Client: The target is the addiction module toxin RelE from an Actinomycetes bacterium: MNNVYLTAAAFDDLQLIHRKDPRISRLVLKKIIQISRGPRMGEALHGELVGFRKAVVGDNHWRIVWRVTTDSLGHEIVEIAEIWAIGARSNAQVYQEMRKRLASVADNPDLLPLSQLVELFEKKFRT

The starting nanobody is: QVQLVESGGGLVQAGGSLRLSCAASGFISRMFVMYWYRQAPGKEREWVAAINLPEGTKEYADSVKGRFTISRDNAKNTVYLQMNSLKPEDTAVYYCYVLSRRTYWGQGTQVTVSA

Predicted starting complex, target first:
């Protein structure tokens, strides 16, 4: 099982989803766990986004984009890069948003561990 | 940390060829995607080609398909861009780029294509 991290932008995506509907954020977390166990699932992206993959979440209502990369010690990790509702973005808009996120990585290079996010969601669910 | 060094740029007549190299140091990983970008004076930086090093999948911008070829030499930790049938509009500074947990850009190599 690979360690999972989120980009700052993907962390924001999931926080917004959680605020709107915690049931959806739970489905996203379930999908992320599946990806951590088999990160070559889903559909490969092409062109400028080669190396990234996407999959559906929640009965085809949501999409998640990730890639396999390495940490500073060379260990493989899963990096979650984008999460969105189907219909909220066209395929072209998804590509443009990912391009924007790729361009901003140098400004915000740190990844957030999934464990940090899960703790925040577990805390909110119990209250 | 990754350092990227581009080489192979220069002046060439239209219809000619150049081969650019991007040597990466400090890290070898099949999980990298290595890119070529270019920037002409007064224009935005433009994606040219990419190779997904783990799988060897190659992708090209429409403007260069059929003329440019990206390839790799894992033993030398180097990616190449073979540029054939060069046109004046290919004139730009060419940058090697790696998207990892951090962004790594090379210094760039100038390609000038004369009419």
């Amino acid at each position: 099982m690979n360690n999972v991290y989120l980009t700052a932008a993907a962390f924001d995506d999931l926080q917004l989803i959680h605020r709107k509907d915690p049931r959806i954020s739970r489905l996203v977390l379930k999908k992320i766990i599946q990806i951590s166990r088999g990160p070559r699932m889903g559909e490969a992206l092409h062109g400028e986004l080669v190396g990234f993959r996407k999959a559906v979440v929640g009965d085809n209502h949501w999409r998640i984009v990730w890639r396999v990369t390495t940490d500073s010690l060379g260990h493989e990790i899963v990096e979650i890069a984008e999460i969105w509702a189907i219909g909220a973005r066209s395929n072209a808009q998804v590509y443009q948003e990912m391009r924007k996120r790729l361009a901003s990585v140098a400004d915000n290079p740190d990844l957030l561990p999934l464990s940090q996010l899960v703790e925040l969601f577990e805390k909110k669910f119990r209250t | 940390q990754v350092q990227l060094v581009e080489s192979g740029g220069g002046l060439v007549q239209a219809g000619g060829s150049l081969r650019l190299s991007c040597a990466a140091s400090g890290f070898i990983s099949r999980m990298f995607v290595m890119y070529w970008y270019r920037q002409a004076p007064g224009k935005e930086r433009e994606w040219v080609a990419a190779i997904n090093l783990p799988e060897g999948t190659k992708e090209y911008a429409d403007s260069v398909k059929g003329r440019f070829t990206i390839s790799r030499d894992n033993a030398k930790n180097t990616v190449y861009l073979q540029m054939n049938s060069l046109k004046p509009e290919d004139t730009a500074v060419y940058y090697c780029y790696v998207l990892s947990r951090r962004t790594y850009w090379g210094q760039g190599t100038q390609v000038t294509v004369s009419a």

Consultant: Every structure and outcome here is predicted, and none is measured.

Client: Numbering sequentially along each chain, the first round is V33S+R102W. Binder V33 rests against target V50, and binder R102 against target P109. Is the variant predicted to be a weaker or stronger partner?

Consultant: Much weaker, it appears. No reliable pose emerges. Serine may be too small and polar to cover V50, but either swap could be responsible.

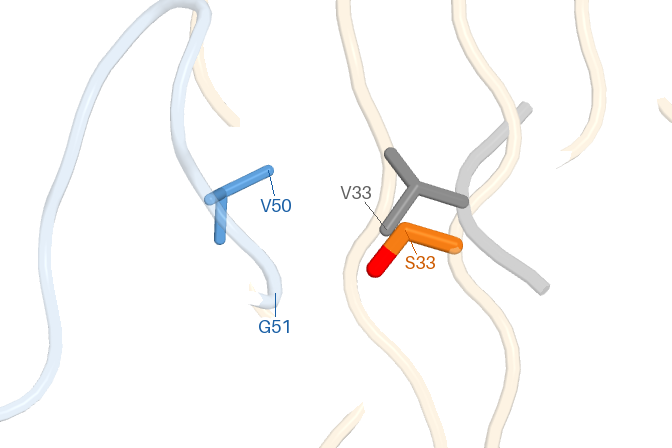
V33S beside target V50 and G51, with the old side chain gray, the new one orange and target residues blue. In every panel, a dashed line is a polar contact in that particular model; the text follows the consensus of the predictions, so the two can differ.

Client: In L53G+R101F, binder L53 has no steady contact, while R101 lies against target T70, D71, I77 and L111. Sort the prediction: stronger binder, weaker binder, or no change.

Consultant: Weaker binder. Its placement is uncertain. Glycine might loosen CDR2, or phenylalanine might suit that partly polar patch poorly.

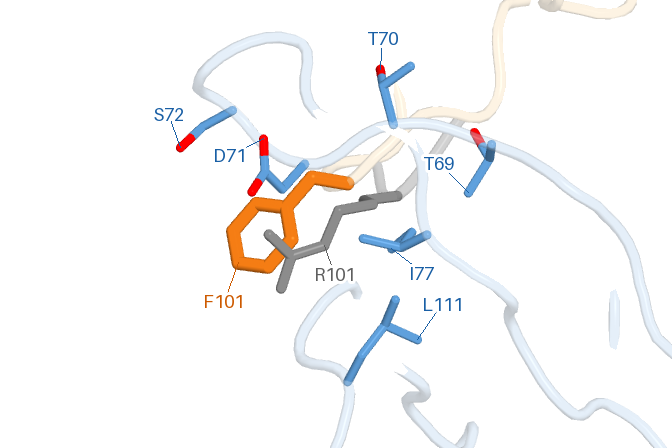
R101F with target T69, T70, D71, S72, I77 and L111.

Client: S29R+E55D changes a serine touching target T70 and a glutamate salt-bridged to target R40. Is predicted binding worse than for the template, our best design so far?

Consultant: No, it is about equivalent, so the template stays. R29 only grazes target S72, and the shorter D55 loses the bridge, which suggests that pairing is dispensable.

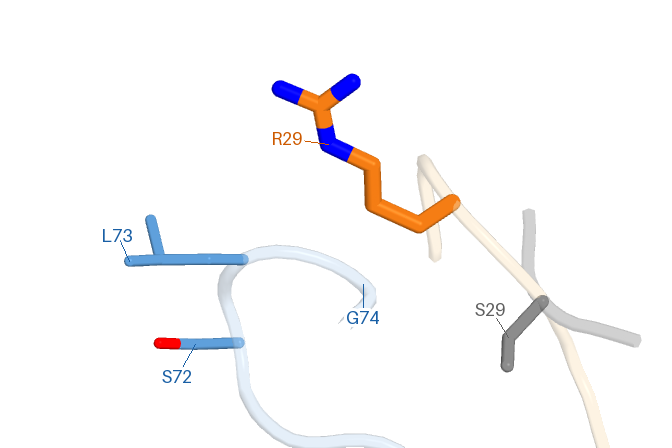
S29R near target S72, L73 and G74, with the old binder laid onto the new pose.

Client: S29F+N52D replaces that same serine and an asparagine that brushes target V50 and G51. In which direction does it push modelled binding?

Consultant: Sharply downward. With no trustworthy pose, I can only suggest crowding by phenylalanine or the cost of placing a charge beside nonpolar V50.

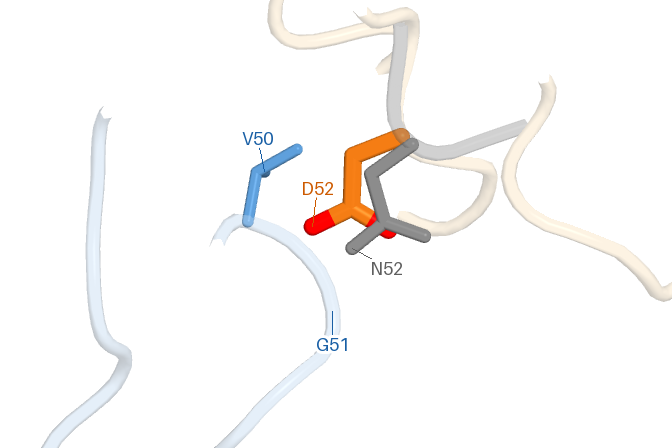
N52D beside target V50 and G51.

Client: S29T+E59Q again alters the contact with target T70. Binder E59 lies against target H46, G47 and V50, hydrogen-bonding to H46 and the G47 backbone. I need predicted binding at least as good as the template's. Does this clear that bar?

Consultant: No, it falls short. The pose is unresolved, though neutral glutamine may be a poorer partner for the histidine.

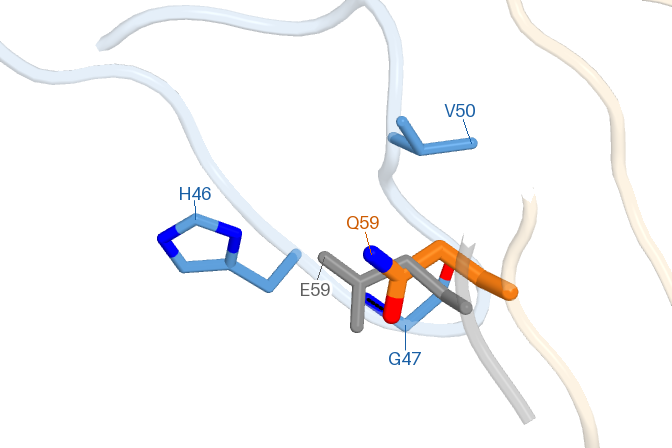
E59Q with target H46, G47 and V50.

Client: In M31K+Y97M, binder M31 sits against target V68, T69, T70 and E76, while Y97 grazes target L102. Is this a weaker or stronger predicted partner?

Consultant: Much stronger, it appears, and it becomes the template. K31 keeps the contacts with V68 through T70, and M97 still only grazes L102. Binder R30 gains a backbone hydrogen bond to target T70, and binder N52 settles against target V50, though a few other contacts go.

Lysine's long carbon chain can pack much as methionine does, but its charge lies near the similarly charged target R40. The contacts don't readily explain so large a gain, and neither swap can take sole credit.

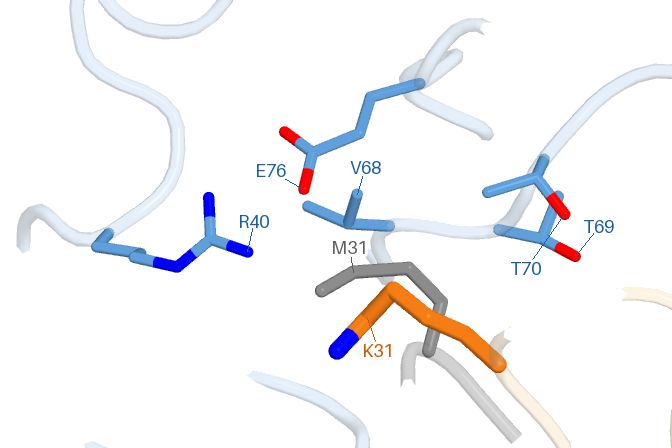
M31K among target R40, V68, T69, T70 and E76.

Client: On that new template, E59Q+S100G changes the glutamate bonded to target H46 and G47, and a serine whose backbone bonds to target R67. Which bin does the prediction fall in: stronger, weaker or unchanged?

Consultant: Weaker, by a wide margin. G100 keeps the backbone bond, and Q59 keeps everything except the hydrogen bond to H46. Both E59Q variants lose ground, suggesting that bond matters, although glycine could also loosen CDR3.

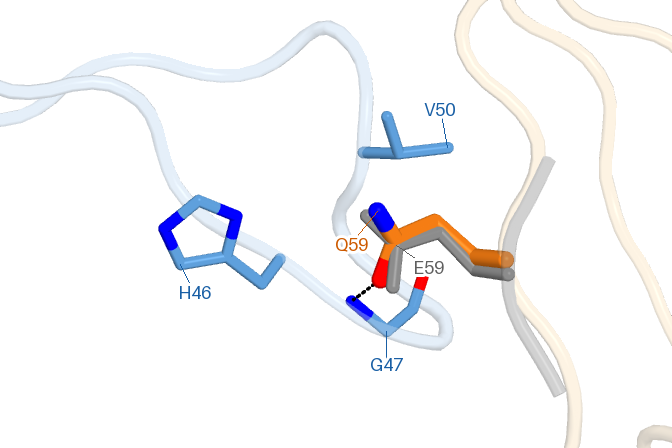
E59Q against target H46, G47 and V50.

Client: In F27Y+Y35K, binder F27 currently has no steady partner. Y35 touches target E48 and L102 and hydrogen-bonds to the E48 backbone. Is this expected to bind worse than the template?

Consultant: Yes, far worse. Y27 gains contact with target D71 and S72, including a hydrogen bond to the D71 backbone. K35 keeps the bond to E48 but loses the ring's packing, which may outweigh those additions.

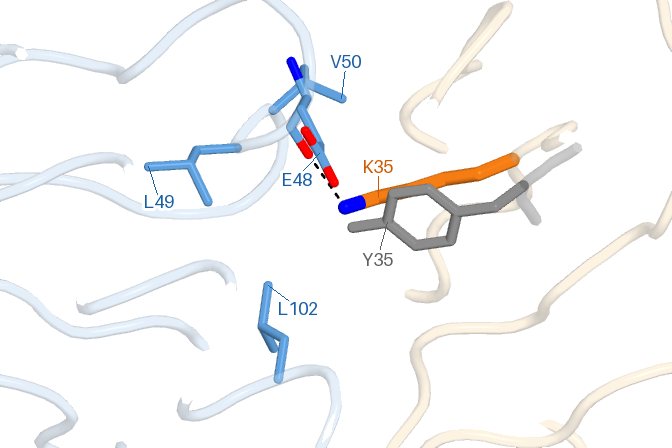
Y35K with target E48, L49, V50 and L102.

Client: R30Q+L99D changes an arginine whose backbone bonds to target T70, and a leucine nestled against target F52, R67 and L102. Which way does predicted binding move?

Consultant: Steeply downward, with no dependable pose. Despite R67 nearby, aspartate probably pays heavily for shedding water beside nonpolar F52 and L102. R30Q may contribute too.

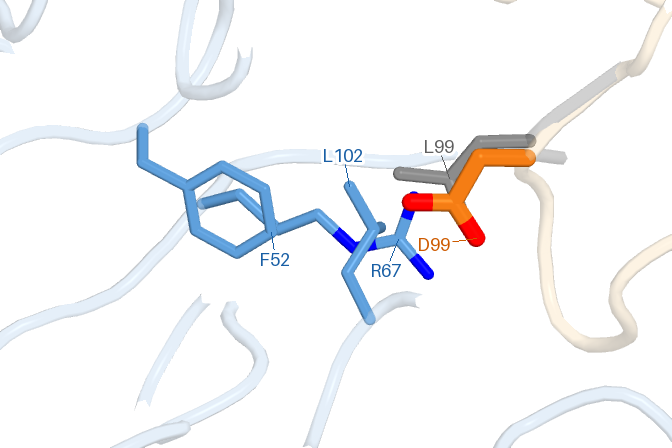
L99D near target F52, R67 and L102, with the variant laid onto the earlier design's pose.

Client: In S29F+R102K, binder S29 now only brushes target T69 and T70, and R102 forms a salt bridge with target D107. Does predicted binding at least match the template's?

Consultant: No, it falls far short. F29 finds no steady partner, and K102 touches target A106 instead of bridging. The pose shifts, breaking hydrogen bonds to target T70 and E48. Lysine may not reproduce arginine's geometry, or S29F, now in two large losses, may be disruptive.

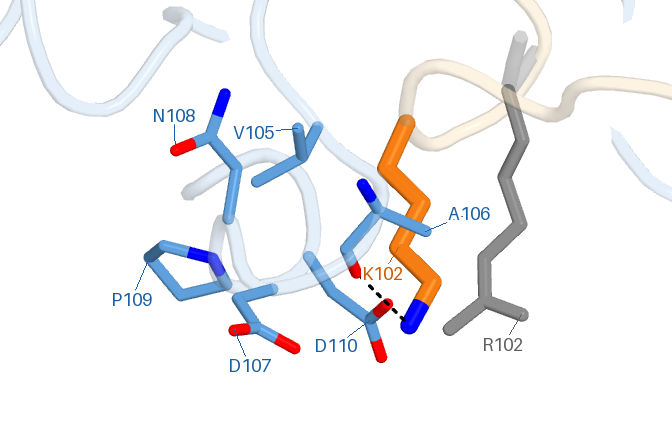
R102K along target V105, A106, D107, N108, P109 and D110.

Client: Y35E+T57L replaces the tyrosine against target E48 and L102, and a threonine against target V50. Should I expect a weaker or stronger partner?

Consultant: Far weaker, it appears. No pose is convincing, but repulsion between the new glutamate and target E48 is plausible. Leucine's extra bulk could also interfere.

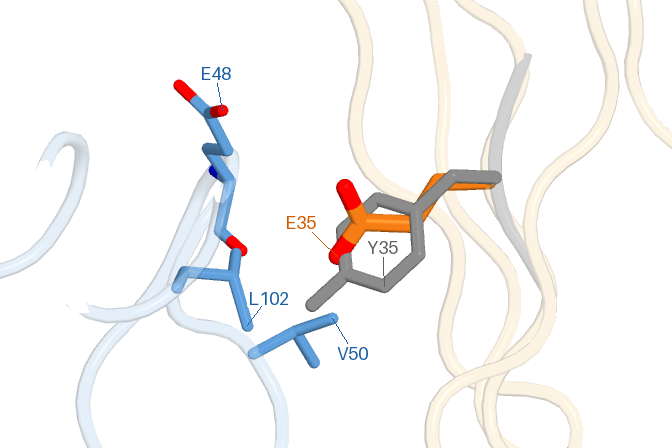
Y35E near target E48, V50 and L102, with the variant overlaid on the earlier design's pose.

Client: Y35N+R101I changes that tyrosine again, plus an arginine now touching target T69 and I77. Sort this prediction: stronger, weaker or no change.

Consultant: A much weaker binder, without a reliable placement. Asparagine may be too small to replace the ring, while branched isoleucine may fit awkwardly against the target's strands.

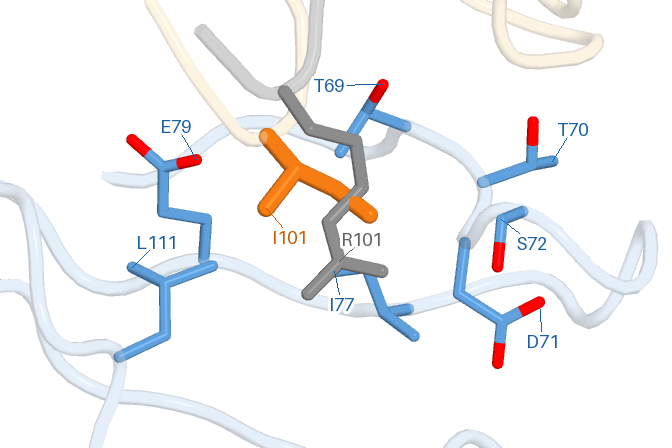
R101I with target T69, T70, D71, S72, I77, E79 and L111.

Client: In S100Q+T103W, binder S100 bonds through its backbone to target R67, and T103 hydrogen-bonds to the backbone of target V105. Is modelled binding worse than the template's?

Consultant: Yes, it is worse. Q100 keeps its bond, while W103 lies against target L102 and A103 and bonds to the L102 backbone. These contacts don't explain the decline.

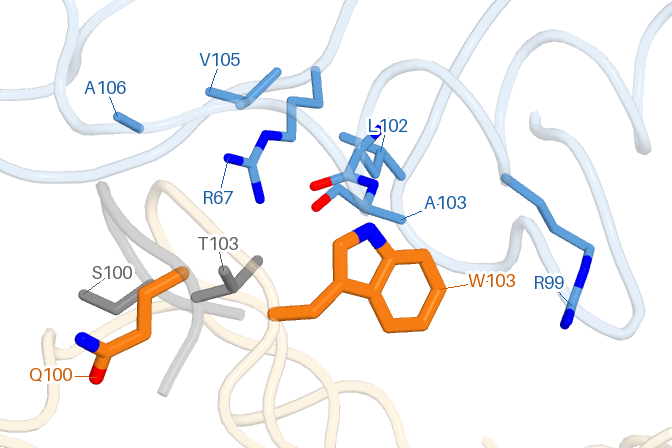
S100Q+T103W with target R67, R99, L102, A103, V105 and A106.

Client: E59L+R101K replaces the glutamate bonded to target H46 and G47, and the arginine against target T69 and I77. Where does it push predicted binding?

Consultant: Far downward, leaving the pose uncertain. Leucine's side chain cannot hydrogen-bond, which fits a need for glutamate at binder position 59, although R101K is not tested alone.

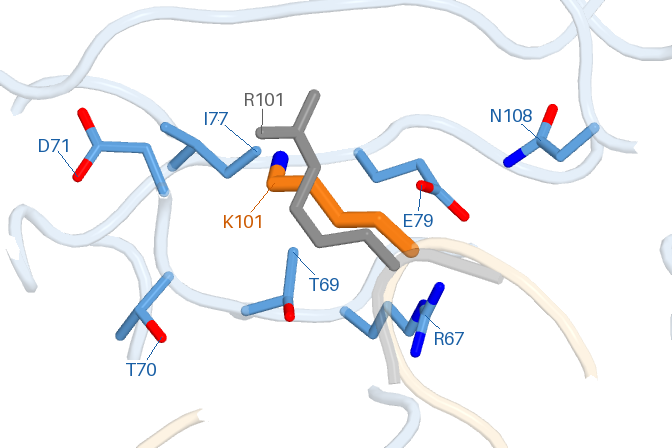
R101K near target R67, T69, T70, D71, I77, E79 and N108, with the variant laid onto the earlier design's pose.

Client: R102V+T103Q changes the arginine paired with target D107 and the threonine bonded to target V105. I want at least the template's predicted affinity. Does it get there?

Consultant: No, it falls short. V102 touches target A106, and Q103 bonds to the backbone of target L102. Losing the salt bridge is one possible cost, and a larger side chain at binder position 103 is another.

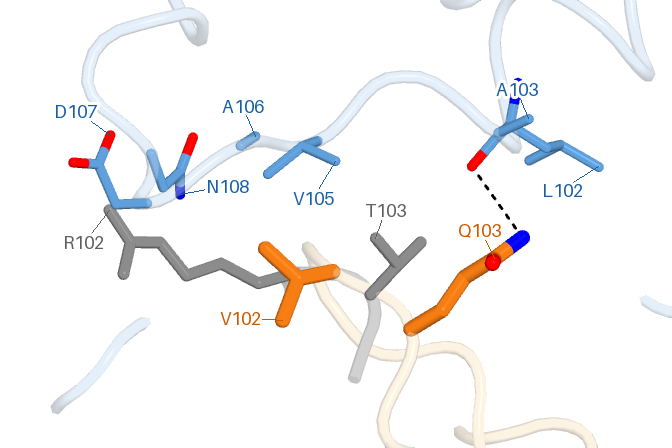
R102V+T103Q with target L102, A103, V105, A106, D107 and N108.

Client: Y35H+R101S revisits the tyrosine against target E48 and L102, and the arginine against target T69 and I77. Is the predicted partner weaker or stronger?

Consultant: Apparently neither, so the template stays. H35 rests against E48 without the hydrogen bond, and S101 bonds through its backbone to T69. Histidine may preserve enough of the ring's packing, and arginine seems replaceable in this combination.

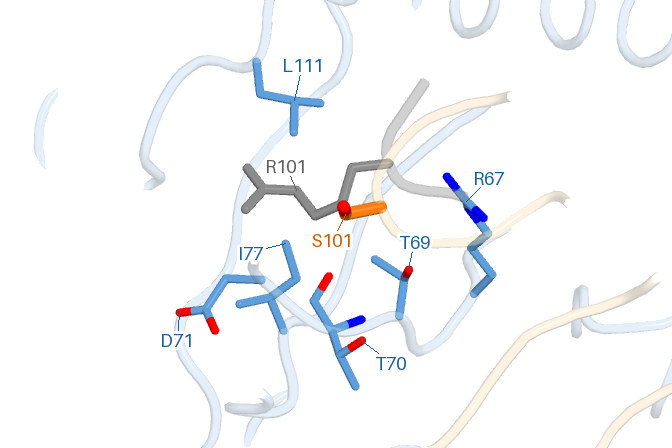
R101S with target R67, T69, T70, D71, I77 and L111.

Client: In P54E+T103S, binder P54 has no steady contact, and T103 bonds to the backbone of target V105. Is the prediction stronger binding, weaker binding or no change?

Consultant: Stronger binding, making this the template. E54 just reaches target R40, and S103 grazes target S104 and N108. Binder K31 gains a salt bridge with target E76, while binder F27 and V33 regain target G74 and V50. Binder Y35 loses its hold on target E48, and binder R30 its bond to target T70.

Glutamate might offset the positive charge around R40, or serine might let CDR3 settle. The K31 bridge alone is no explanation, since it also appears in two variants that fare far worse.

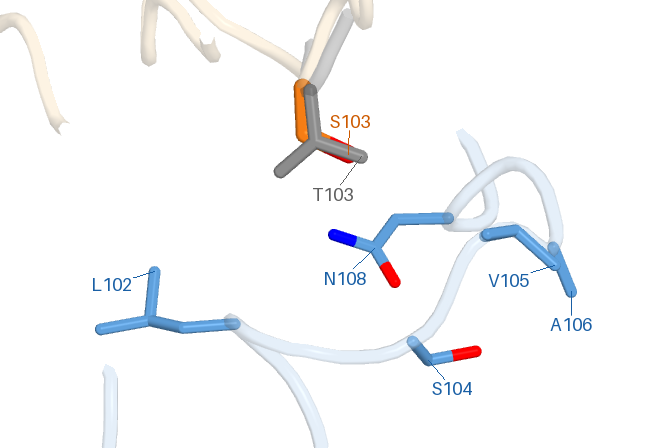
T103S with target L102, S104, V105, A106 and N108.

Client: Which design is best overall?

Consultant: The one carrying M31K+P54E+Y97M+T103S, which has a confidently modelled interface and is predicted to bind far better than the start: QVQLVESGGGLVQAGGSLRLSCAASGFISRKFVMYWYRQAPGKEREWVAAINLEEGTKEYADSVKGRFTISRDNAKNTVYLQMNSLKPEDTAVYYCMVLSRRSYWGQGTQVTVSA

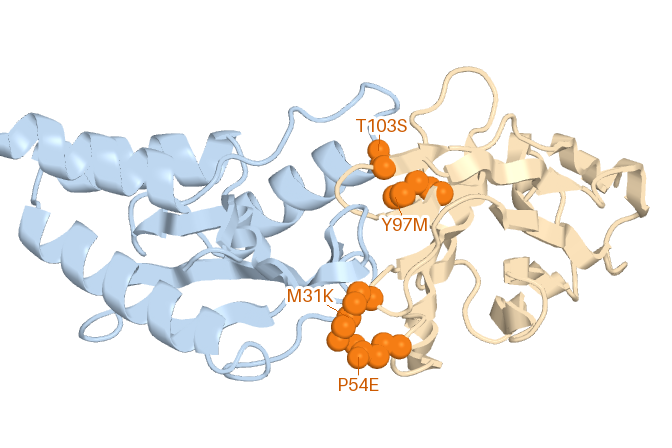
The whole final complex, with the target pale blue, the binder pale orange and side chains that differ from the start as orange spheres.

Client: What does this target want from a binder?

Consultant: The predictions favor covering three areas, though paired swaps make each single-position preference an inference. At the target's H46 to V50 loop, they favor glutamate at binder position 59 for its hydrogen bonds. Binder V33 and T57 cover target V50, while framework Y37 and W47 meet target E48.

Along the target's R67 to T70 strand, they favor binder K31, introduced with M97, whose long chain packs while its charge can reach target E76. Binder S100 contributes through its backbone, and position 101 accepts arginine or, alongside H35, serine.

Around target F52 and L102, they favor nonpolar L99 on the binder, with framework W105 against target A103 and V105 nearby. They also favor keeping binder R102 and a ring at position 35, and pairing a small residue at 103 with E54.

They disfavor variants with aspartate at binder position 99, glutamine or leucine at 59, lysine, glutamate or asparagine at 35, phenylalanine at 29, or larger residues at 103. Extra contacts alone do not ensure better predicted binding.